Scientist: The target is 2-oxo-4-hydroxy-4-carboxy-5-ureidoimidazoline decarboxylase from peanut, Arachis hypogaea: MIDTSPFSSLDHATSFARQLWFKESCIQSWLDAFSGQSHVYRAISHAPGSMMREMLQWDRKYRAKFGFEFRTSTETWCSQEILDEVKSRYENTLVVELDIAAWEEFKLIAHGLERLWDSKKDSDFVLFI

The starting binder is a nanobody: QVQLAETGGGLVQPGGARTLSCAASESIFIGSPFGWYRQAPGKPRELVAEISSFGVTGYGDSLKGRFTISRDNAANTVNLQMNNLAPEDTALYYCNALKRGSGPTENYWGQGTQVTVSS

Predicted complex (target, then binder):
Amino acid sequence: MIDTSPFSSLDHATSFARQLWFKESCIQSWLDAFSGQSHVYRAISHAPGSMMREMLQWDRKYRAKFGFEFRTSTETWCSQEILDEVKSRYENTLVVELDIAAWEEFKLIAHGLERLWDSKKDSDFVLFI
Amino acid sequence: QVQLAETGGGLVQPGGARTLSCAASESIFIGSPFGWYRQAPGKPRELVAEISSFGVTGYGDSLKGRFTISRDNAANTVNLQMNNLAPEDTALYYCNALKRGSGPTENYWGQGTQVTVSS
């Protein structure tokens, strides 16, 4: 039995969102979602000056190669970890990197659903997606 | 159990055509890019074609135009249409998926299906 509105659990809401994101979205919807600020900037204010310059260089290279901003679901990385991840993912083909970025963005969506669900636990509000 | 299952290999005459199919479980298929690779005896494995979840494709050098990769979301399959086959296309063809979810990226490979272009 599928309950699509209202959702009976966070798991049902997450599964519904996954279906929409991966099997029903068009590529333009993903590119629109990726149009926000590069996630390289999450750690750049804590980087030494030379590392900051390198991070900006790799951010530009990434954007030039793939045509979208770098996306990561990991919010706790230090500057070196972000730099290493950008360098590593730069080696991917567009085909591979597009799906990786889509998964990273979906993880953020799922985390957002979790936060909404927790904030609604003590109320009668119905969550619609 | 086998996580990726290739079918469609066999013997084909030069100039002929063949379609390879890779079946995957839903858990591997959703959100994963797929690739077809091939390896001829004594040669390194090489990329033939790859496809993203949205159908963005890439091809190995000189294979575009003869080979077409496609993806069927309803059947959880990835297909490789090969046209105008020549003896140099003789190889073991492998399906590959890069599964990414809540954990680290995992590489999945099929057992391979043999395509032999004879004569």
């Amino acid at each position: 039995m599928i309950d699509t509105s209202p959702f009976s659990s966070l798991d049902h809401a997450t599964s519904f969102a996954r279906q929409l994101w991966f099997k029903e979205s068009c590529i333009q919807s993903w590119l629109d979602a990726f149009s926000g600020q590069s996630h390289v900037y999450r750690a750049i204010s804590h980087a030494p000056g030379s590392m900051m310059r390198e991070m900006l260089q790799w951010d530009r290279k990434y954007r030039a190669k793939f045509g979208f901003e770098f996306r990561t679901s990991t919010e706790t990385w230090c500057s070196q970890e972000i730099l290493d991840e950008v360098k590593s993912r730069y080696e991917n083909t567009l085909v591979v990197e597009l799906d990786i970025a889509a998964w990273e963005e979906f993880k953020l969506i799922a985390h957002g659903l979790e936060r909404l669900w927790d904030s609604k636990k003590d109320s009668d509000f119905v969550l619609f997606i | 159990q086998v996580q990726l299952a290739e079918t469609g290999g066999g013997l084909v005459q030069p100039g002929g055509a063949r379609t390879l199919s890779c079946a995957a479980s839903e858990s591997i298929f959703i959100g994963s890019p797929f690739g077809w690779y091939r390896q001829a005896p004594g040669k390194p494995r090489e990329l033939v074609a790859e496809i993203s979840s949205f159908g963005v494709t890439g091809y190995g050098d000189s294979l575009k135009g003869r080979f077409t990769i496609s993806r069927d979301n309803a059947a959880n399959t990835v297909n490789l249409q090969m046209n105008n086959l020549a003896p140099e296309d003789t190889a073991l063809y492998y399906c590959n998926a890069l599964k990414r979810g809540s954990g680290p990226t995992e590489n999945y490979w099929g057992q391979g299906t043999q395509v032999t272009v004879s004569s």

Where does it sit?

Colleague: On a mostly helical surface of the target, spanning W21 to W30 and T93 to K107, with hydrophobic side chains alongside charged ones such as K23 and D99. All three CDRs take part. Numbering is sequential along each chain, not an antibody scheme. None of these binders has been made or assayed, so every structure and outcome is a prediction.

Scientist: What does R100F+S102T do in CDR3?

Colleague: It outperforms the start in silico and becomes the working design. Binder R100 forms a salt bridge with target E104 but lies near the like-charged K107. F100 gives up the bridge, keeps the packing on target I100 and W103, and adds D99. Position 102 only grazes target K107 either way. A neutral ring plausibly suits this patch, though the two mutations are not separated.

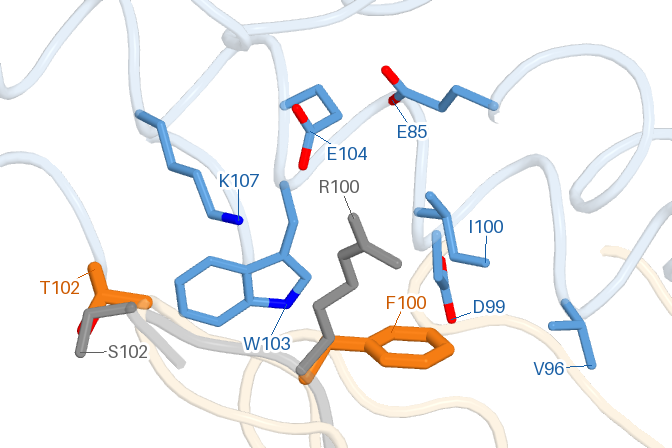
R100F+S102T near target D99, I100, W103, E104 and K107, with old side chains gray, new ones orange and target residues blue. Each close-up shows one of several predicted models, with close polar atoms joined by dashes; only those that persist from model to model count as bonds in the text.

Scientist: And G31N, in CDR1?

Colleague: That underperforms the working design in silico. Binder G31 makes a backbone hydrogen bond to target W103. N31 loses it and rests against target F22, while the neighboring binder I30 comes off target R18 and F22.

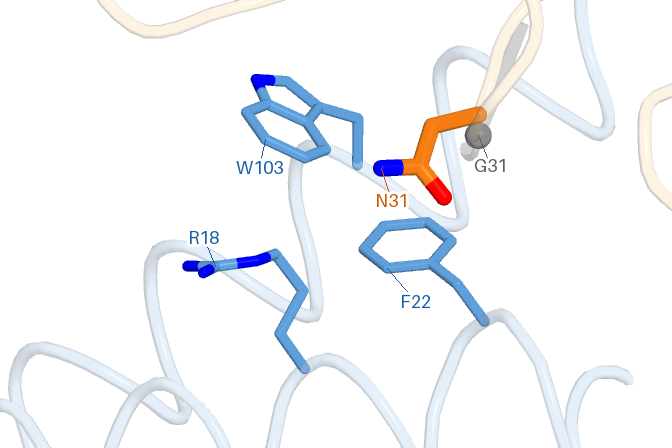
G31N with target R18, F22 and W103.

Scientist: What about a hydrophobic residue there, G31L?

Colleague: It also underperforms. Leucine packs against target F22 and W103, but the same hydrogen bond and I30 contacts disappear. Since polar and nonpolar replacements both fall short, the loop probably needs glycine's small size or backbone freedom.

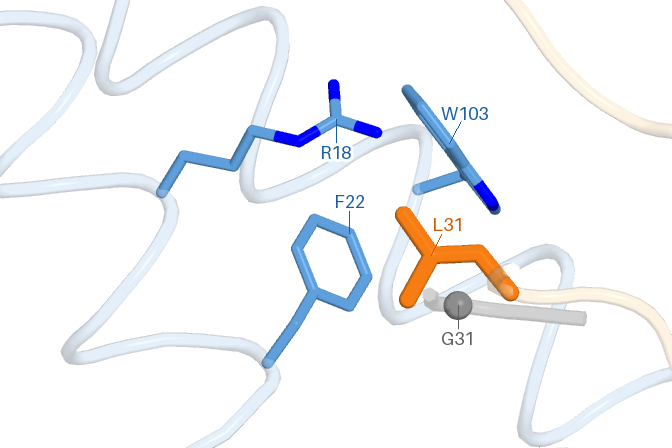
G31L beside target R18, F22 and W103.

Scientist: How does F100R+P104R fare in CDR3?

Colleague: The pair underperforms in silico. The restored arginine forms salt bridges with target E85 and E104, but loses phenylalanine's contact with D99 and again sits near K107. Binder position 104 has no lasting target contact with either residue, although removing proline could alter the loop. Extra salt bridges do not guarantee a better design.

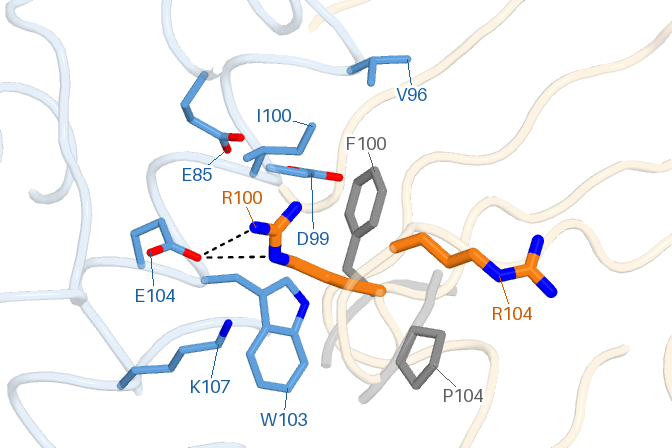
F100R+P104R with target E85, D99, E104 and K107.

Scientist: Suppose the combination is S52A+F100R, across CDR2 and CDR3?

Colleague: It underperforms by a wide margin. The pose shifts, and binder residue 52 moves from target V95 to D99. R100 reaches target E85 and E104, but lies near both R89 and K107 and lacks the ring's packing on W103. Binder I30 also leaves target R18, F22 and K23. The blame cannot be pinned on either mutation alone.

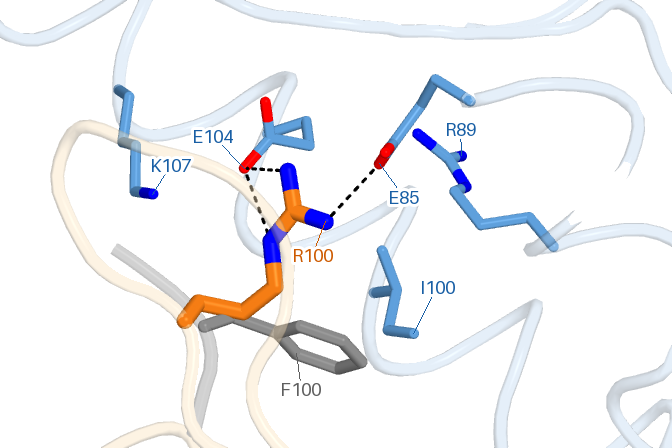
F100R near target E85, R89, E104 and K107, with the old binder laid onto the new pose.

Scientist: What happens with V56L in CDR2?

Colleague: It comes out about level, so V56 stays. Valine touches target L94 and L98, whereas leucine touches L94 and V95. That looks like an even exchange of hydrophobic contacts.

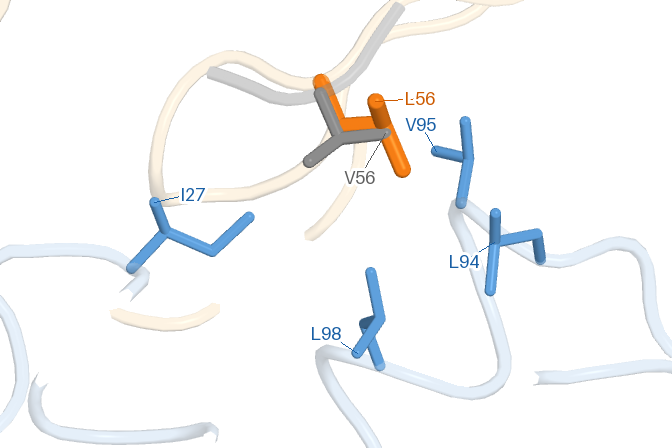
V56L among target L94, V95 and L98.

Scientist: And F54D in the same loop?

Colleague: There is little change in silico, and it is not kept. Binder F54 lies against target W30. Aspartate retains that contact, adds I27 and hydrogen bonds to the I27 backbone. The position apparently does not require an aromatic ring.

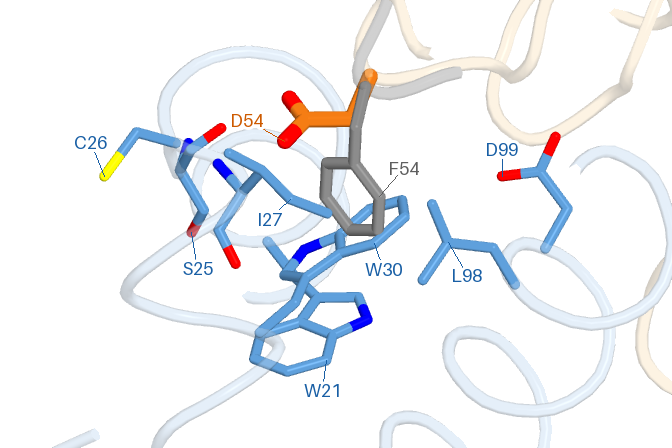
F54D with target I27 and W30.

Scientist: What does I30Q do in CDR1?

Colleague: It roughly matches the working design and is set aside. Glutamine covers target R18 and F22 as isoleucine does, but not K23. That lysine gains a salt bridge with binder E26 while losing hydrogen bonds to framework N73 and N76, changes that may offset one another.

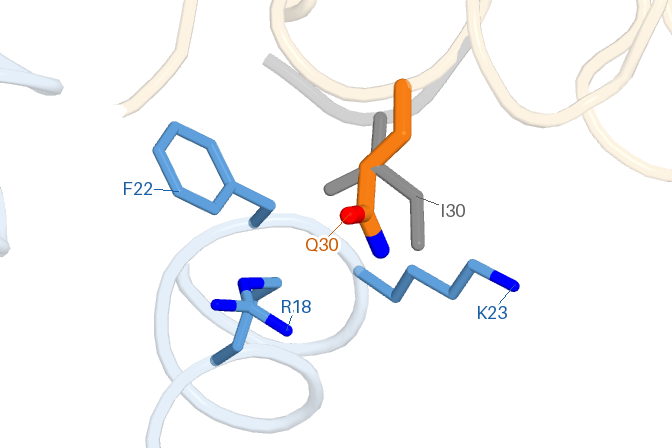
I30Q beside target R18, F22 and K23.

Scientist: How about G31R+S32K, also in CDR1?

Colleague: This design underperforms heavily in silico. Binder R31 packs on target F22 and W103, but loses glycine's hydrogen bond and brings a positive charge close to target R18. Binder I30 is dislodged from R18 and F22 again. K32, like the serine before it, merely brushes target D99. Repulsion may compound the loss of glycine, though K32 could contribute too.

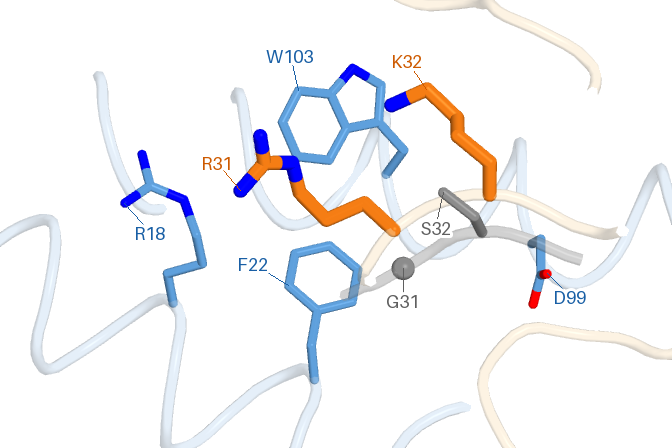
G31R+S32K with target R18, F22, D99 and W103.

Scientist: In CDR3, what comes of F100D+G101Y?

Colleague: It underperforms. Binder D100 loses the ring's packing on target D99, I100 and W103, and sits near the like-charged E104. Y101 leans on target W103, and the backbone hydrogen bond to target K107 passes from binder position 101 to 100. With charges of both signs nearby, a neutral residue at 100 seems the easier fit, but the tyrosine's effect is mixed in.

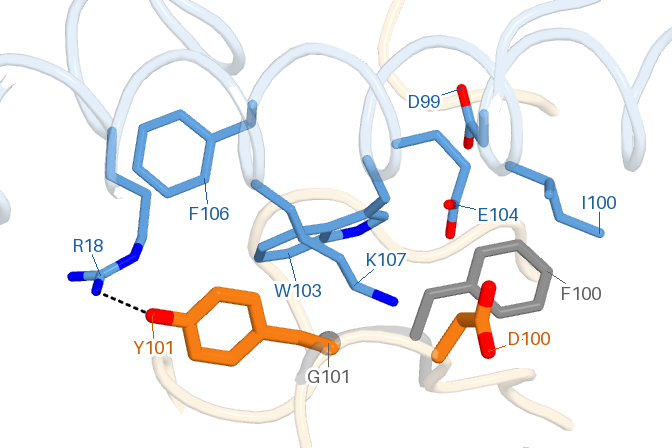
F100D+G101Y near target I100, W103, E104 and K107.

Scientist: And G101D alone?

Colleague: It performs about the same, and glycine is retained. Aspartate loses the backbone hydrogen bond to target K107 and only skims K107 and W103. That bond seems dispensable, though a new one between binder E26 and target Q19 may compensate.

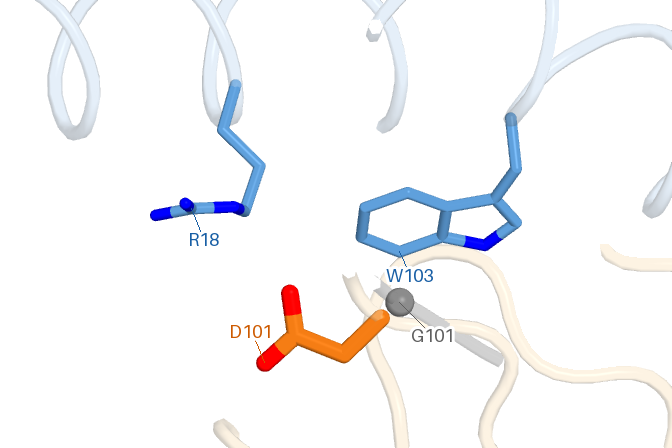
G101D with target R18 and W103.

Scientist: What if both glycines change, in G31N+G101I?

Colleague: That design underperforms in silico. Their backbone hydrogen bonds to target W103 and K107 both go. Binder I101 packs on W103, N31 hardly reaches it, and I30 loses target R18, F22 and K23. G31N underperforms by itself, so it could account for the result.

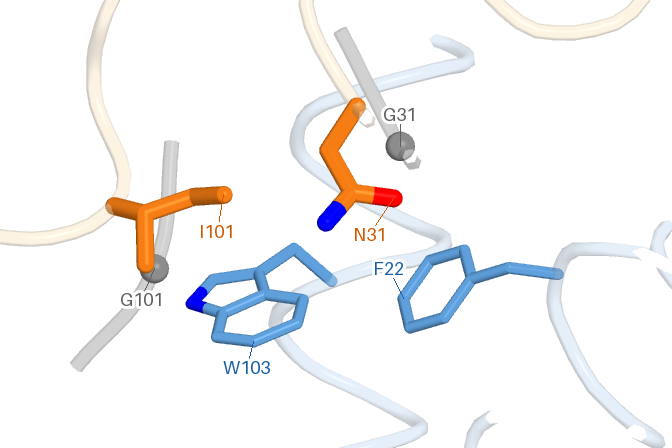
G31N+G101I beside target F22 and W103.

Scientist: How does S52Y+V56M do in CDR2?

Colleague: It underperforms the working design. Binder Y52 extends serine's contact with target V95 to V96, and M56 leaves target L94 and L98 for V95. Meanwhile binder E50 loses its hydrogen bond to target T93 and its packing on V95, and binder P33 loses target D99. The larger side chains may crowd out their neighbors.

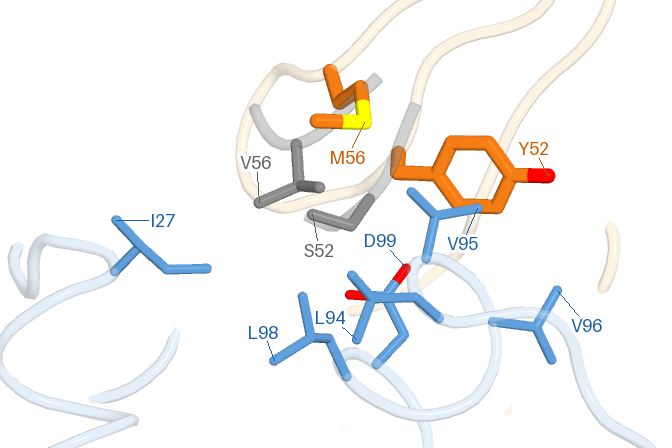
S52Y+V56M among target L94, V95, V96 and L98.

Scientist: And F54K?

Colleague: It outperforms by a wide margin in silico and becomes the working design. Lysine keeps phenylalanine's contact with target W30, adds I27, and hydrogen bonds to the backbone of target F22 and S25. Its long hydrocarbon stem can pack while its amino group donates to backbone carbonyls. That probably explains the gain, since phenylalanine and the short, acidic aspartate cannot do both. Binder E26 also regains its starting salt bridge with target K23, while N73 and N76 let go of that lysine.

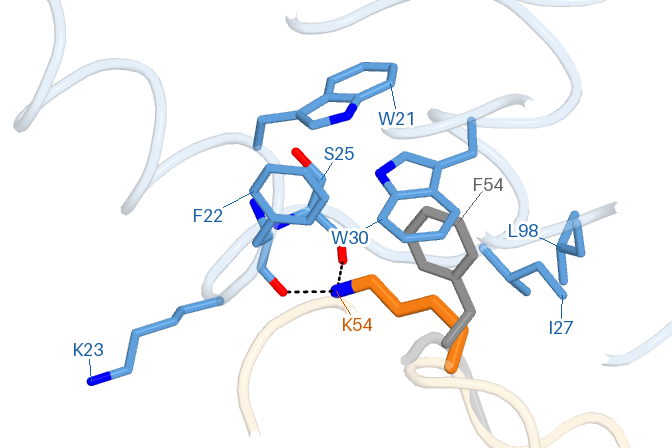
F54K with target F22, S25, I27 and W30.

Scientist: What about S53H+V56Y, on either side of that lysine?

Colleague: The pair underperforms sharply. Binder S53 hydrogen bonds to target D99 through both backbone and side chain. Histidine keeps only the backbone bond, though it packs on target F22 and W30 and bonds to the F22 backbone. Y56 touches target L94 and L98, as valine does. Losing serine's bond, or crowding around binder K54, could be responsible, but neither mutation is isolated.

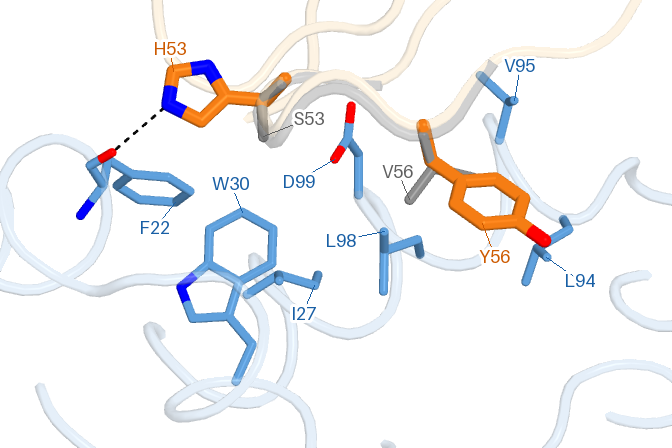
S53H+V56Y near target F22, W30, L94, L98 and D99.

Scientist: What does T102N do in CDR3?

Colleague: It makes no appreciable difference, and threonine stays. Both residues only graze target K107, so there is probably little to gain or lose.

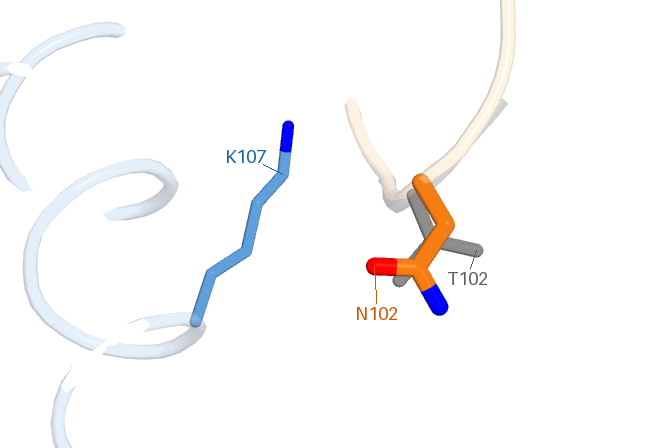
T102N beside target K107.

Scientist: And L98N, earlier in that loop?

Colleague: It runs about even in silico and is not adopted. Binder L98 packs on target V96, while asparagine finds no stable partner, and binder G101 loses its bond to target K107. The contacts do not explain why these losses cost so little.

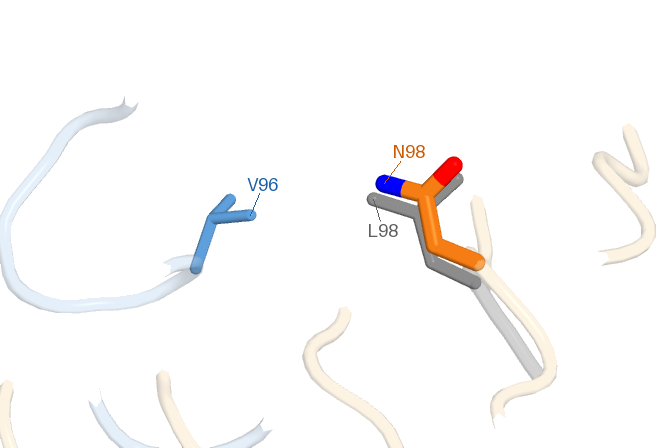
L98N with target V96.

Scientist: How does P33L+G101T fare, across CDR1 and CDR3?

Colleague: It underperforms badly in silico. Binder P33 sits on target V96 and D99, while leucine covers V95 and V96. T101 loses glycine's bond to target K107. Binder E50, V56 and L98 lose packing on target T93, L94 and V96 respectively, and binder K99 ends up near the like-charged target R18. Given that G101D is tolerated, I suspect the loss of proline, though threonine may behave differently.

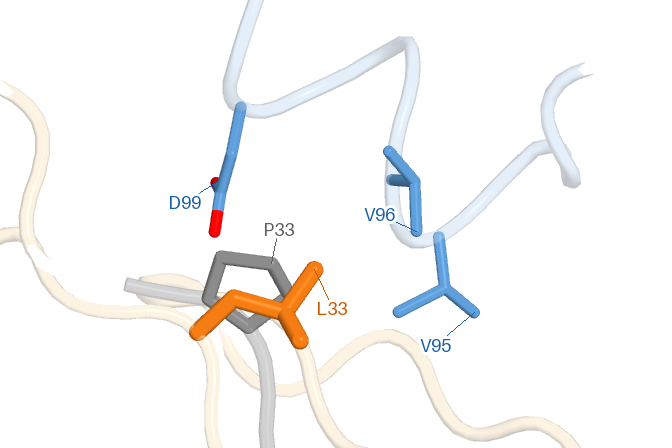
P33L near target V95, V96 and D99.

Scientist: Which design is best overall?

Colleague: The one carrying F54K+R100F+S102T, which far outperforms the start in silico: QVQLAETGGGLVQPGGARTLSCAASESIFIGSPFGWYRQAPGKPRELVAEISSKGVTGYGDSLKGRFTISRDNAANTVNLQMNNLAPEDTALYYCNALKFGTGPTENYWGQGTQVTVSS

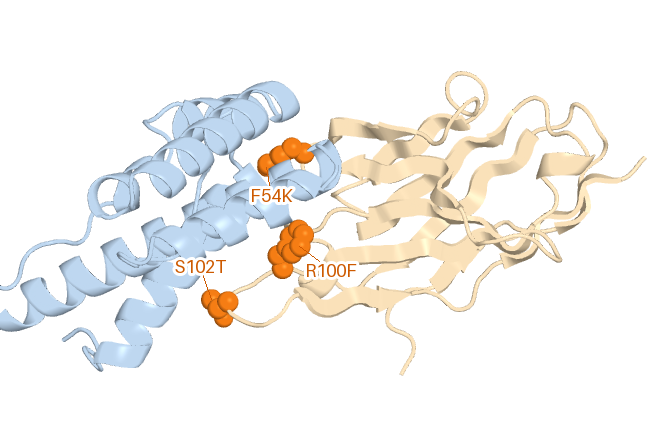
The final complex, with the target pale blue, the binder pale orange and side chains that differ from the start as orange spheres.

Scientist: So what does this target want from a binder?

Colleague: The predictions favor lysine at binder position 54, packing on target I27 and W30 while bonding to the F22 and S25 backbone. They favor glycine at 31, against target W103. With evidence only from paired mutations, they also favor phenylalanine at 100 over target I100 and W103, serine at 53 for target D99, and compact residues at 33 and 52 along target V95 and V96.

Binder positions 30, 56, 98, 101 and 102 each tolerate at least one substitution. The things to avoid are a side chain at 31, especially a positive one near target R18, a charge of either sign at 100, and added bulk at 52 or 53 together with 56.